The starting design was a helical minibinder of 74 residues that rested its third and fourth helices, and the loop between them, against a HicB-like antitoxin domain-containing protein from Burkholderiaceae. All complexes described here were modeled, and the binding outcomes were predicted from them rather than measured.

Target sequence: MQYPIYVHGDSRSGFRASFADLPLACAHGATLDELRSNAQGAVELQYDRSEQLIPAPTGSMSELQSLAMDDGQGIWMYVEINLVRVTSQAVSVEFSLPESLLRQVDACAKQRHLTRSAFFALAAAREVGGHRNG

Starting binder: MTLEEAFERLRRVARTPEQREAYRVFRRAHERHGPDSDAITHEAQEAFAYIYDDEVILAFRETMRALHRWAASQ

Backbone model:
């Protein structure tokens, strides 16, 4: 899944990046390839230790450019993040669902770039926190 | 490096039709907005957002830096 990062620096001083949607994940690299690889590791590190939901990426450049992190001195680029590699710390639970519903859940989660567990956690959090969308 | 030298380098490394179109978008944004480097980079950034060729990305970034220096001197 592609996430926007805001990149400062150059080939001589090295590159630094922050995620628009993942506020505690940041990465460094001497090359852009190294930066991308370290960006994947930063996401894994932040979400391996946390029960936090993994946010969906911001898809609008105009929204990104309005963020305070856009200081005009860097560039926006997209980085491929493999969310299947992210191991969450969670209590294992078992429950039963109709097979057809579970297939729909898995299809929706994949389209939204979420794990099955993240999909259910997000849905449960919305129900516990109340409804804003009907 | 001057702004024109940076644009020329970016033009040379932009090889695919998509990359060349992104370069043209950047040039037209510069013509349209004059010294307003923020408006120029706003338009150019969207055109370059999905380009994954590192040589082109680095040339684009250096052109943006040259543009900001040029605009500050106007």
């Amino acid at each position: 899944m592609q996430y926007p990062i805001y990149v400062h620096g150059d080939s001589r001083s090295g590159f630094r990046a922050s995620f628009a949607d993942l506020p505690l994940a940041c990465a460094h690299g001497a090359t852009l390839d190294e930066l991308r690889s370290n960006a994947q590791g930063a996401v894994e590190l932040q979400y391996d230790r946390s029960e936090q939901l993994i946010p969906a990426p911001t898809g609008s450049m105009s929204e990104l450019q309005s963020l305070a992190m856009d200081d005009g001195q860097g560039i926006w680029m997209y980085v491929e993040i493999n969310l299947v590699r992210v191991t969450s710390q969670a209590v294992s639970v078992e429950f039963s669902l109709p097979e057809s519903l579970l297939r729909q859940v898995d299809a929706c989660a994949k389209q939204r770039h979420l794990t099955r567990s993240a999909f259910f956690a997000l849905a449960a959090a919305r129900e516990v926190g109340g409804h804003r969308n009907g | 490096m001057t702004l024109e030298e940076a644009f020329e380098r970016l033009r040379r490394v932009a090889r695919t039709p998509e990359q060349r179109e992104a370069y043209r978008v950047f040039r037209r944004a510069h013509e349209r907005h004059g010294p307003d480097s923020d408006a120029i980079t706003h338009e150019a950034q969207e055109a370059f957002a999905y380009i994954y060729d590192d040589e082109v990305i680095l040339a684009f970034r250096e052109t943006m830096r040259a543009l900001h220096r040029w605009a500050a001197s106007q």

On the binder's third helix, His42, Gln45, Glu46 and Ala49 lay across target Met61, Gln65 and the strand running from Ile75 to Tyr78. Loop residues Tyr50 and Tyr52 reached target Gln2. The fourth helix covered a hydrophobic patch formed by target Phe15, Leu32 and Ile75, flanked by salt bridges from binder Asp54 to target Arg36 and from binder Arg65 to target Asp10. Each variant was made from and compared with the working design, meaning the best binder up to that point.

The variant Q45A/A49L/Y52I altered Gln45, which had lain against target Met61, Ile75 and Trp76 and hydrogen-bonded to the Trp76 backbone. Binder Ala49 had touched target Tyr78, and Tyr52 had bonded to target Gln2. Computed binding went down sharply. The binder could not be placed reliably, so lost hydrogen bonds and crowding by the larger leucine remained only possible explanations.

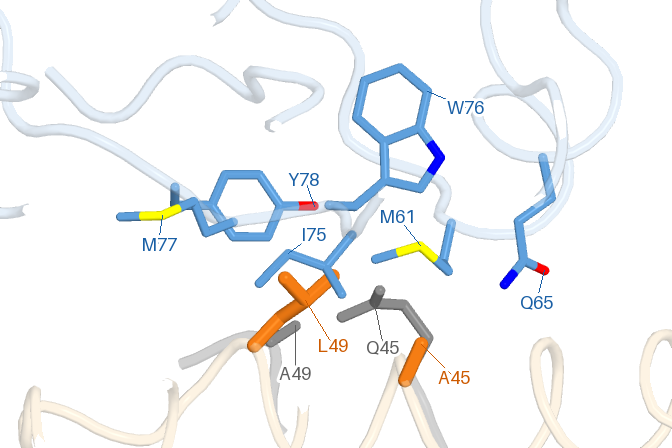
Q45A and A49L laid onto the earlier pose near target Met61, Gln65 and Ile75 to Tyr78, with old side chains gray, new ones orange and target residues blue. Only one of the repeated predictions is pictured each time, with dashes for its possible hydrogen bonds; the text follows the consensus of the predictions, so the two can differ.

I57E replaced an isoleucine that had rested on target Leu32. The variant ranked far worse, and no dependable pose emerged. A carboxylate is costly to strip of water, and this hydrophobic surface probably offered nothing in return.

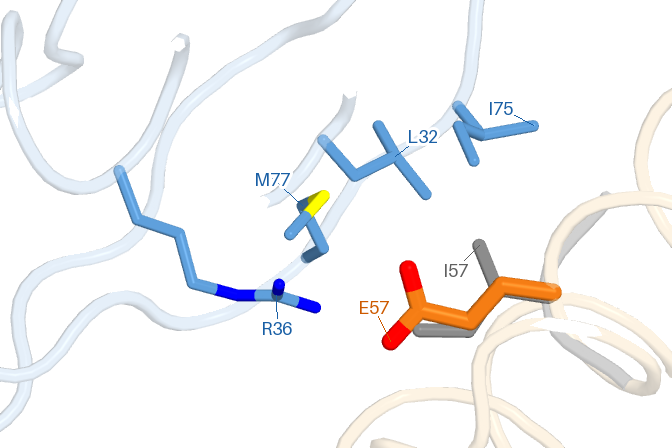
I57E laid onto the earlier pose beside target Leu32, Arg36, Ile75 and Met77.

Y50F/H68N removed the hydroxyl from a loop tyrosine lying against target Gln2 and Tyr78, and replaced a fourth-helix histidine that grazed target Gly72. Predicted affinity rose greatly, and this became the working design. Phe50 kept the same partners, while Asn68 had no persistent contact. Binder Ala49 and Ile57 now reached target Met77, and Tyr52 met target Leu32. Closer seating on the hydrophobic surface may have helped, but neither change could be credited alone.

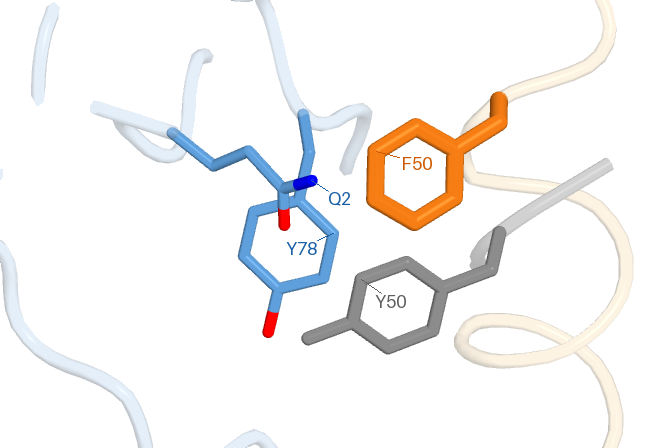
Y50F beside target Gln2 and Tyr78.

R61V shortened a fourth-helix arginine that had hydrogen-bonded to the backbone of target Gly9 and leaned on Ile75. The predicted effect was positive, and the change was carried forward. Val61 only brushed target Gly9, but binder Ile57 gained target Phe15, while the third helix rearranged its contacts and lost some with target Met61. Removing a long, flexible side chain may have let its neighbors settle better.

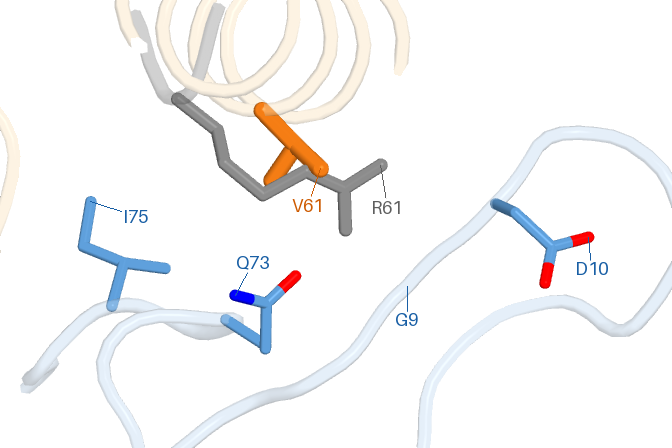
R61V near target Gly9, Asp10, Gln73 and Ile75.

H42Y/Y52R/F60L spanned both helices and the loop. His42 had hydrogen-bonded to target Gln65 and Asp70, and Phe60 had covered target Ile75. Tyr52 by now lay against target Arg36 and Met77 and bonded to the Tyr78 backbone. The combination ranked worse. Arg52 kept the backbone bond without the packing, Tyr42 touched target Met61 and Gln65 without the histidine's bonds, and Leu60 still met target Ile75. Either loss could have contributed.

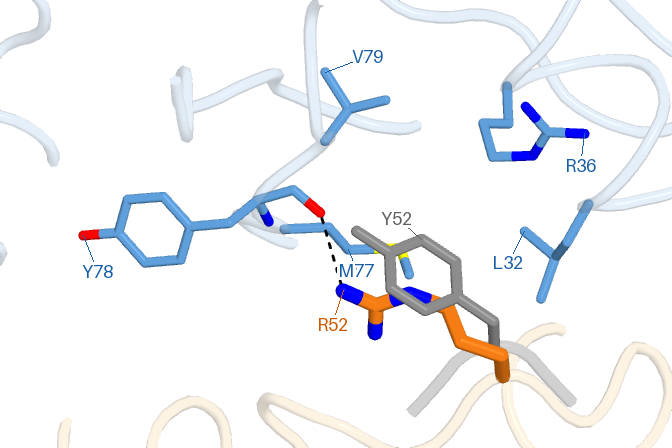
Y52R among target Leu32, Arg36, Met77, Tyr78 and Val79.

H42Q/Q45K/Y52W replaced the same histidine and tyrosine, along with Gln45, then resting on target Ile75. Predicted affinity fell steeply. Trp52 preserved the backbone bond and spread over more of the target, but Gln42 and Lys45 made only glancing contact. The weakened grip of the third helix may have outweighed anything the larger ring offered.

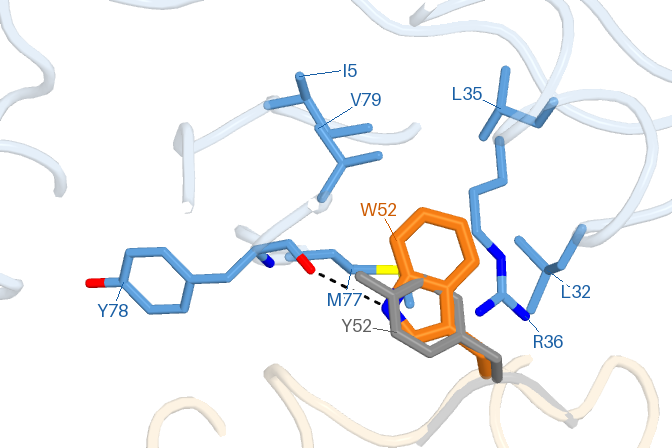
Y52W with the surrounding target residues, including Leu32, Arg36 and Met77 to Val79.

D54Y/L58P altered the early part of the fourth helix. Asp54 had touched target Phe15 and Thr31 and hydrogen-bonded to the Leu32 backbone, while Leu58 had covered target Asp10, Ser11 and Phe15. The predicted effect was strongly negative. There was no trustworthy pose to inspect, but proline tends to disrupt helices, and tyrosine may have been too bulky.

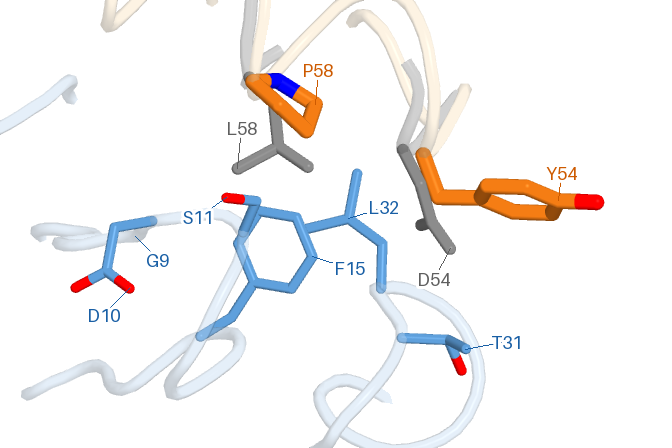
D54Y and L58P laid onto the earlier pose near target Gly9 to Ser11, Phe15, Thr31 and Leu32.

D54S/I57T put small hydroxyl-bearing residues in place of that aspartate and of Ile57, which sat among target Phe15, Leu32, Ile75 and Met77. Computed binding went down. Ser54 retained the backbone bond but lost target Thr31, and Thr57 no longer reached target Ile75. A smaller, more polar residue at 57 plausibly filled the patch less well, although the serine may have shared the cost.

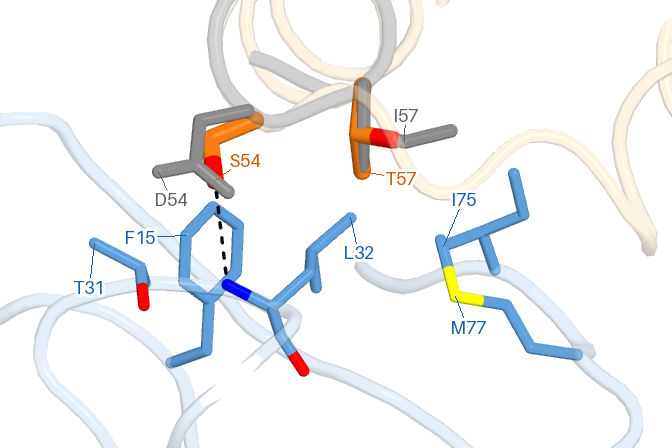
D54S and I57T against target Phe15, Thr31, Leu32, Ile75 and Met77.

Y52L changed only the loop tyrosine that engaged target Arg36, Met77 and the Tyr78 backbone. Predicted affinity fell. Leu52 kept just the contact with target Arg36, suggesting that hydrophobicity alone could not replace the tyrosine's reach and hydrogen bonding.

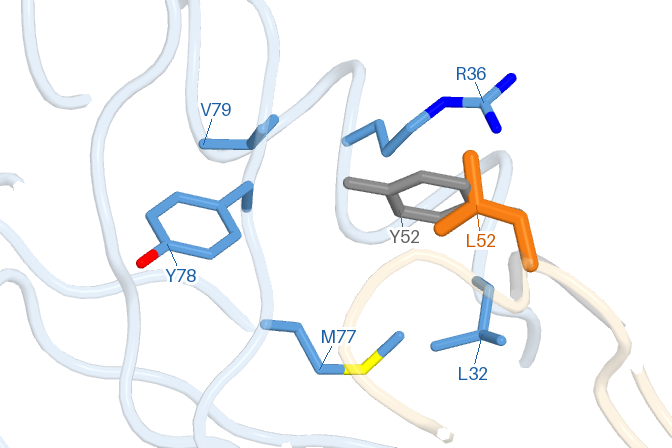
Y52L near target Leu32, Arg36 and Met77 to Val79.

M64I introduced a branched side chain where methionine had stretched along the target loop from Gly72 to Gly74. The ranking was essentially unchanged, and methionine stayed. Ile64 touched only target Gln73, while binder Asn68 gained a bond to the target Gly72 backbone and Ala49 lost one to target Tyr78. The gains and losses may have balanced.

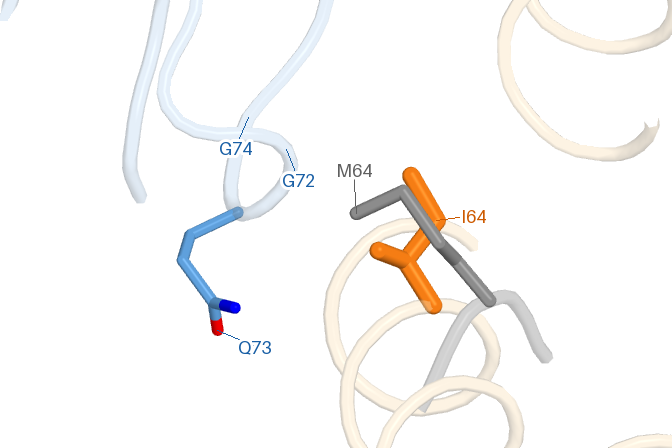
M64I beside target Gly72, Gln73 and Gly74.

E46D/F50N shortened the glutamate lying on target Met61 and removed the ring that met target Gln2 and Tyr78. Computed binding held about level, and neither change was kept. Asp46 still reached target Met61 and Asn50 still touched target Tyr78, so smaller polar residues appeared adequate here.

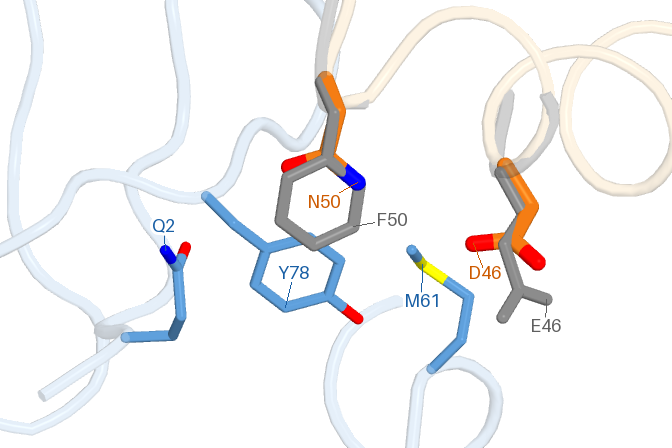
E46D and F50N with target Gln2, Met61 and Tyr78.

I57L exchanged the isoleucine amid target Phe15, Leu32, Ile75 and Met77 for its isomer. It ranked worse. Leucine touched all the same residues, so the contacts did not explain the result, though the position of the branch may have mattered to the fit.

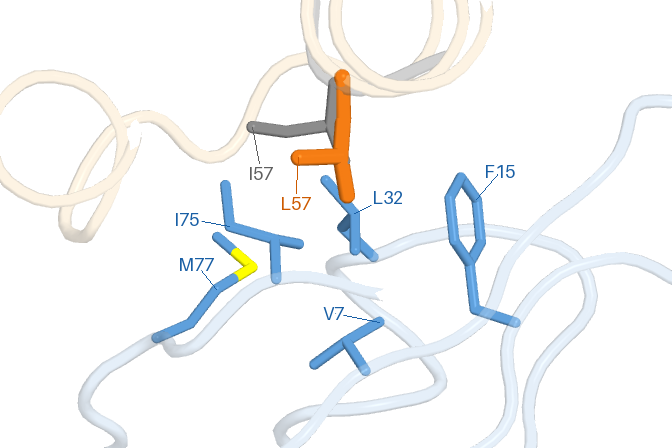
I57L among target Val7, Phe15, Leu32, Ile75 and Met77.

Y52T/F60Y shortened the tyrosine bonded to target Tyr78 and added a hydroxyl to the ring on target Ile75. The predicted effect was negative. Tyr60 maintained its contact, whereas Thr52 scarcely reached target Arg36. Given the result with Y52L, the loop change was the likelier cause.

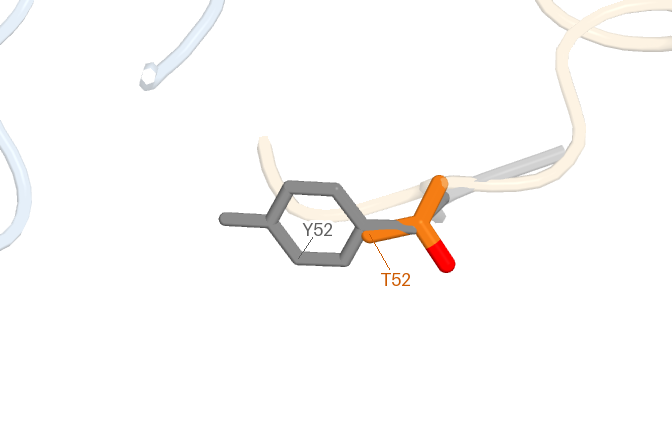
Y52T with the old binder laid onto the new pose and no target residue near enough to draw.

D38R/T41I/N68H changed two third-helix residues that had no lasting target contact, and restored histidine where asparagine skimmed target Gly72 and Gln73. Computed binding went up, and all three changes entered the working design. Arg38 formed a salt bridge with target Asp70, bonded to its backbone and lay against Gly72. His68 bonded to the target Gly72 backbone, and Ile41 grazed the same glycine. Reversing a negative charge beside this acidic target loop made chemical sense, but its contribution was not isolated.

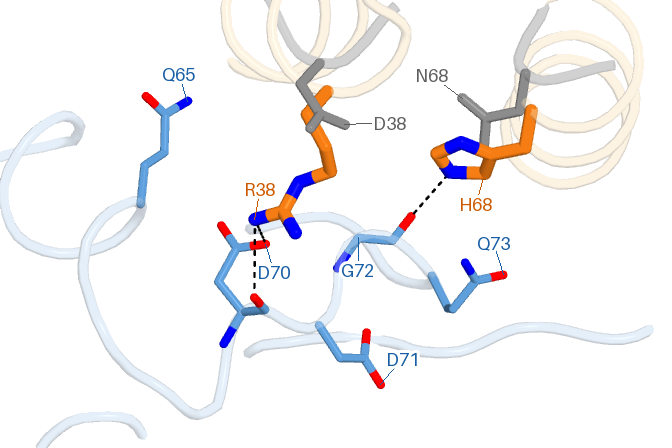
D38R and N68H around target Gln65 and Asp70 to Gln73.

D53H/M64Q replaced a loop aspartate at the fringe of target Leu32 and the methionine on target Gln73 and Gly74. Predicted affinity stayed about the same, so the working design was retained. His53 remained peripheral, while Gln64 hydrogen-bonded to the backbone of target Gln73 and Gly74. Those bonds perhaps only repaid the cost of taking the amide out of water.

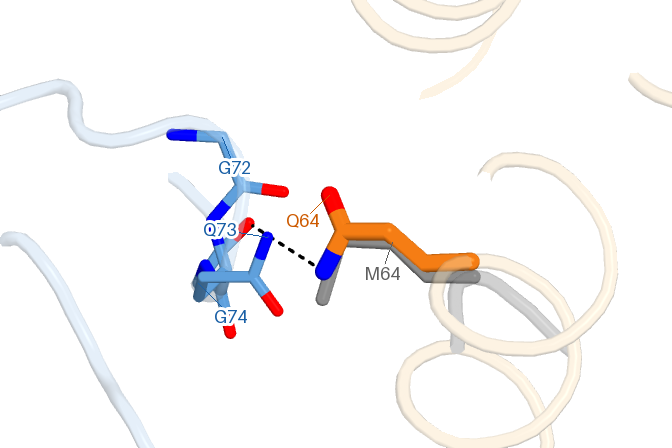
M64Q alongside target Gly72, Gln73 and Gly74.

In E46W/Y52I/H68Q, the outgoing glutamate had touched target Met61, the tyrosine had engaged target Arg36, Met77 and Tyr78, and the histidine had bonded to target Gly72. This variant ranked worse. Trp46 and Gln68 preserved their predecessors' contacts, but Ile52 held only target Arg36. The resemblance to Y52L again pointed toward the loop position.

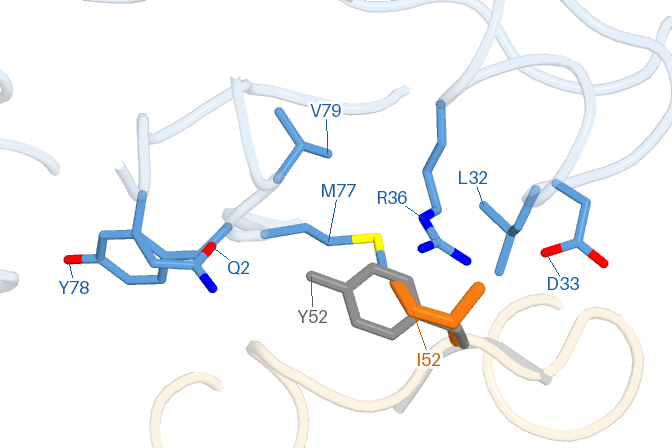
Y52I near target residues including Gln2, Leu32, Arg36, Met77 and Tyr78.

F48I/Y52D removed a third-helix ring resting on target Ile75, together with the loop ring on target Arg36 and Met77. Computed binding went down. Neither replacement kept a steady hold on the target, and binder Asp54 lost its packing against target Phe15 and Thr31. Lost aromatic coverage was a reasonable explanation, though the cost could not be divided between the changes.

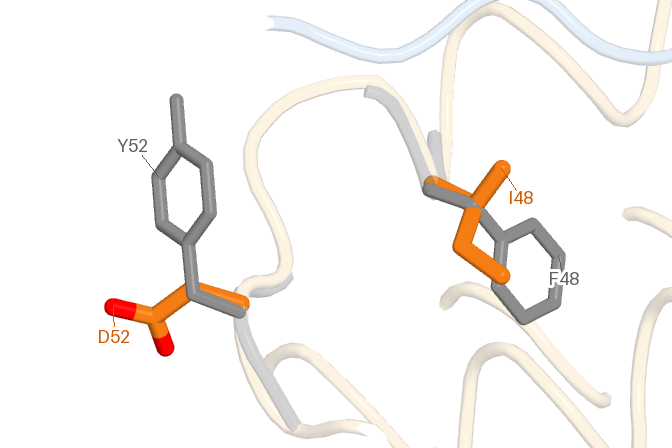
F48I and Y52D with the old binder laid onto the new pose and no target residue within drawing range.

R38N/F50Y replaced the arginine paired with target Asp70 and returned the hydroxyl to the ring on target Tyr78. The predicted effect was roughly neutral, and the changes were not adopted. Asn38 lost hold of the target, Tyr50 kept its partner, and binder Tyr52 gained target Leu32. Unless the changes offset each other, neither the salt bridge nor phenylalanine at 50 was essential in this setting.

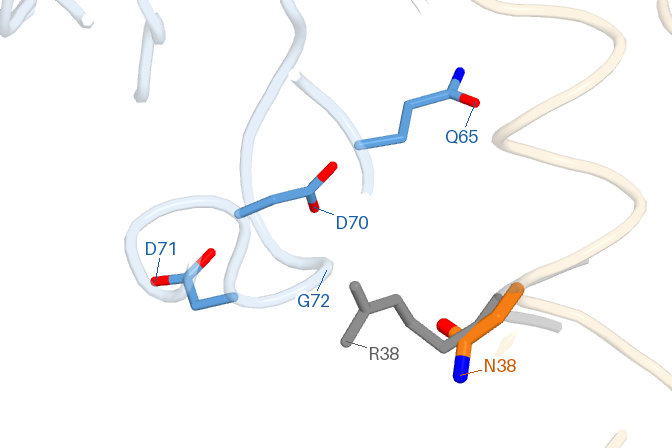
R38N near target Gln65, Asp70, Asp71 and Gly72.

D54L placed a hydrophobic residue where aspartate had touched target Phe15 and Thr31 and bonded to the Leu32 backbone. Predicted affinity fell. Leu54 lay against target Phe15 and Leu32 without that bond, and binder Ile57 lost contact with target Phe15. The site probably suited a small polar group able to satisfy the target backbone.

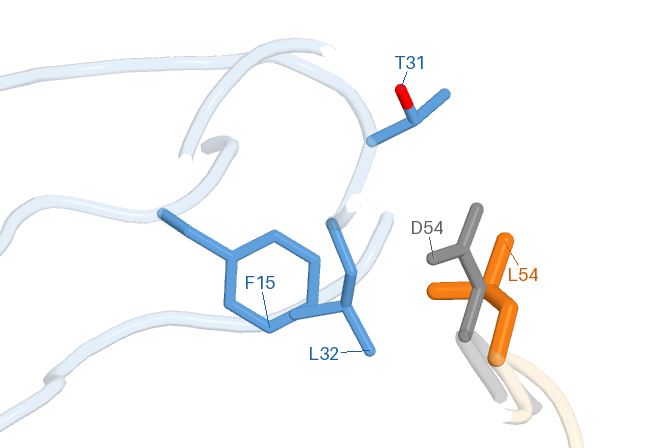
D54L beside target Phe15, Thr31 and Leu32.

The best design overall was the one produced by D38R/T41I/N68H. It ranked far better than the start and had a confidently predicted interface. Because position 68 had returned to histidine, its net changes were D38R/T41I/Y50F/R61V.

Final binder: MTLEEAFERLRRVARTPEQREAYRVFRRAHERHGPDSRAIIHEAQEAFAFIYDDEVILAFVETMRALHRWAASQ

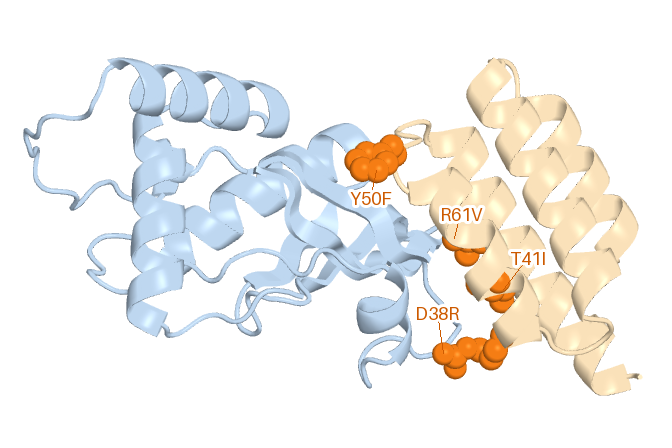
The whole final complex, with the target pale blue, the binder pale orange and the side chains that differ from the start as orange spheres.

The predictions favored a binder that covered target Phe15, Leu32, Ile75 and Met77 while hydrogen-bonding to the backbone nearby. The clearest preferences on the binder were isoleucine at 57 to fit that patch, tyrosine at 52 to combine packing with a bond to target Tyr78, and a small hydrogen-bonding residue, aspartate among those tried, at 54. Compact valine was preferred to arginine at 61. Combined changes gave less direct support for keeping polar His42 and Gln45, aromatic Phe48 and Phe60, small Ala49 and hydrophobic Leu58.

Binder positions 38, 46, 50, 53 and 64 appeared more tolerant, and added polar contacts there did not reliably raise predicted affinity. The predictions argued against a negative charge or even altered branching at 57, against losing the ring at 52 and against a bulky hydrophobic residue at 54. Less directly, they also disfavored proline within the fourth helix.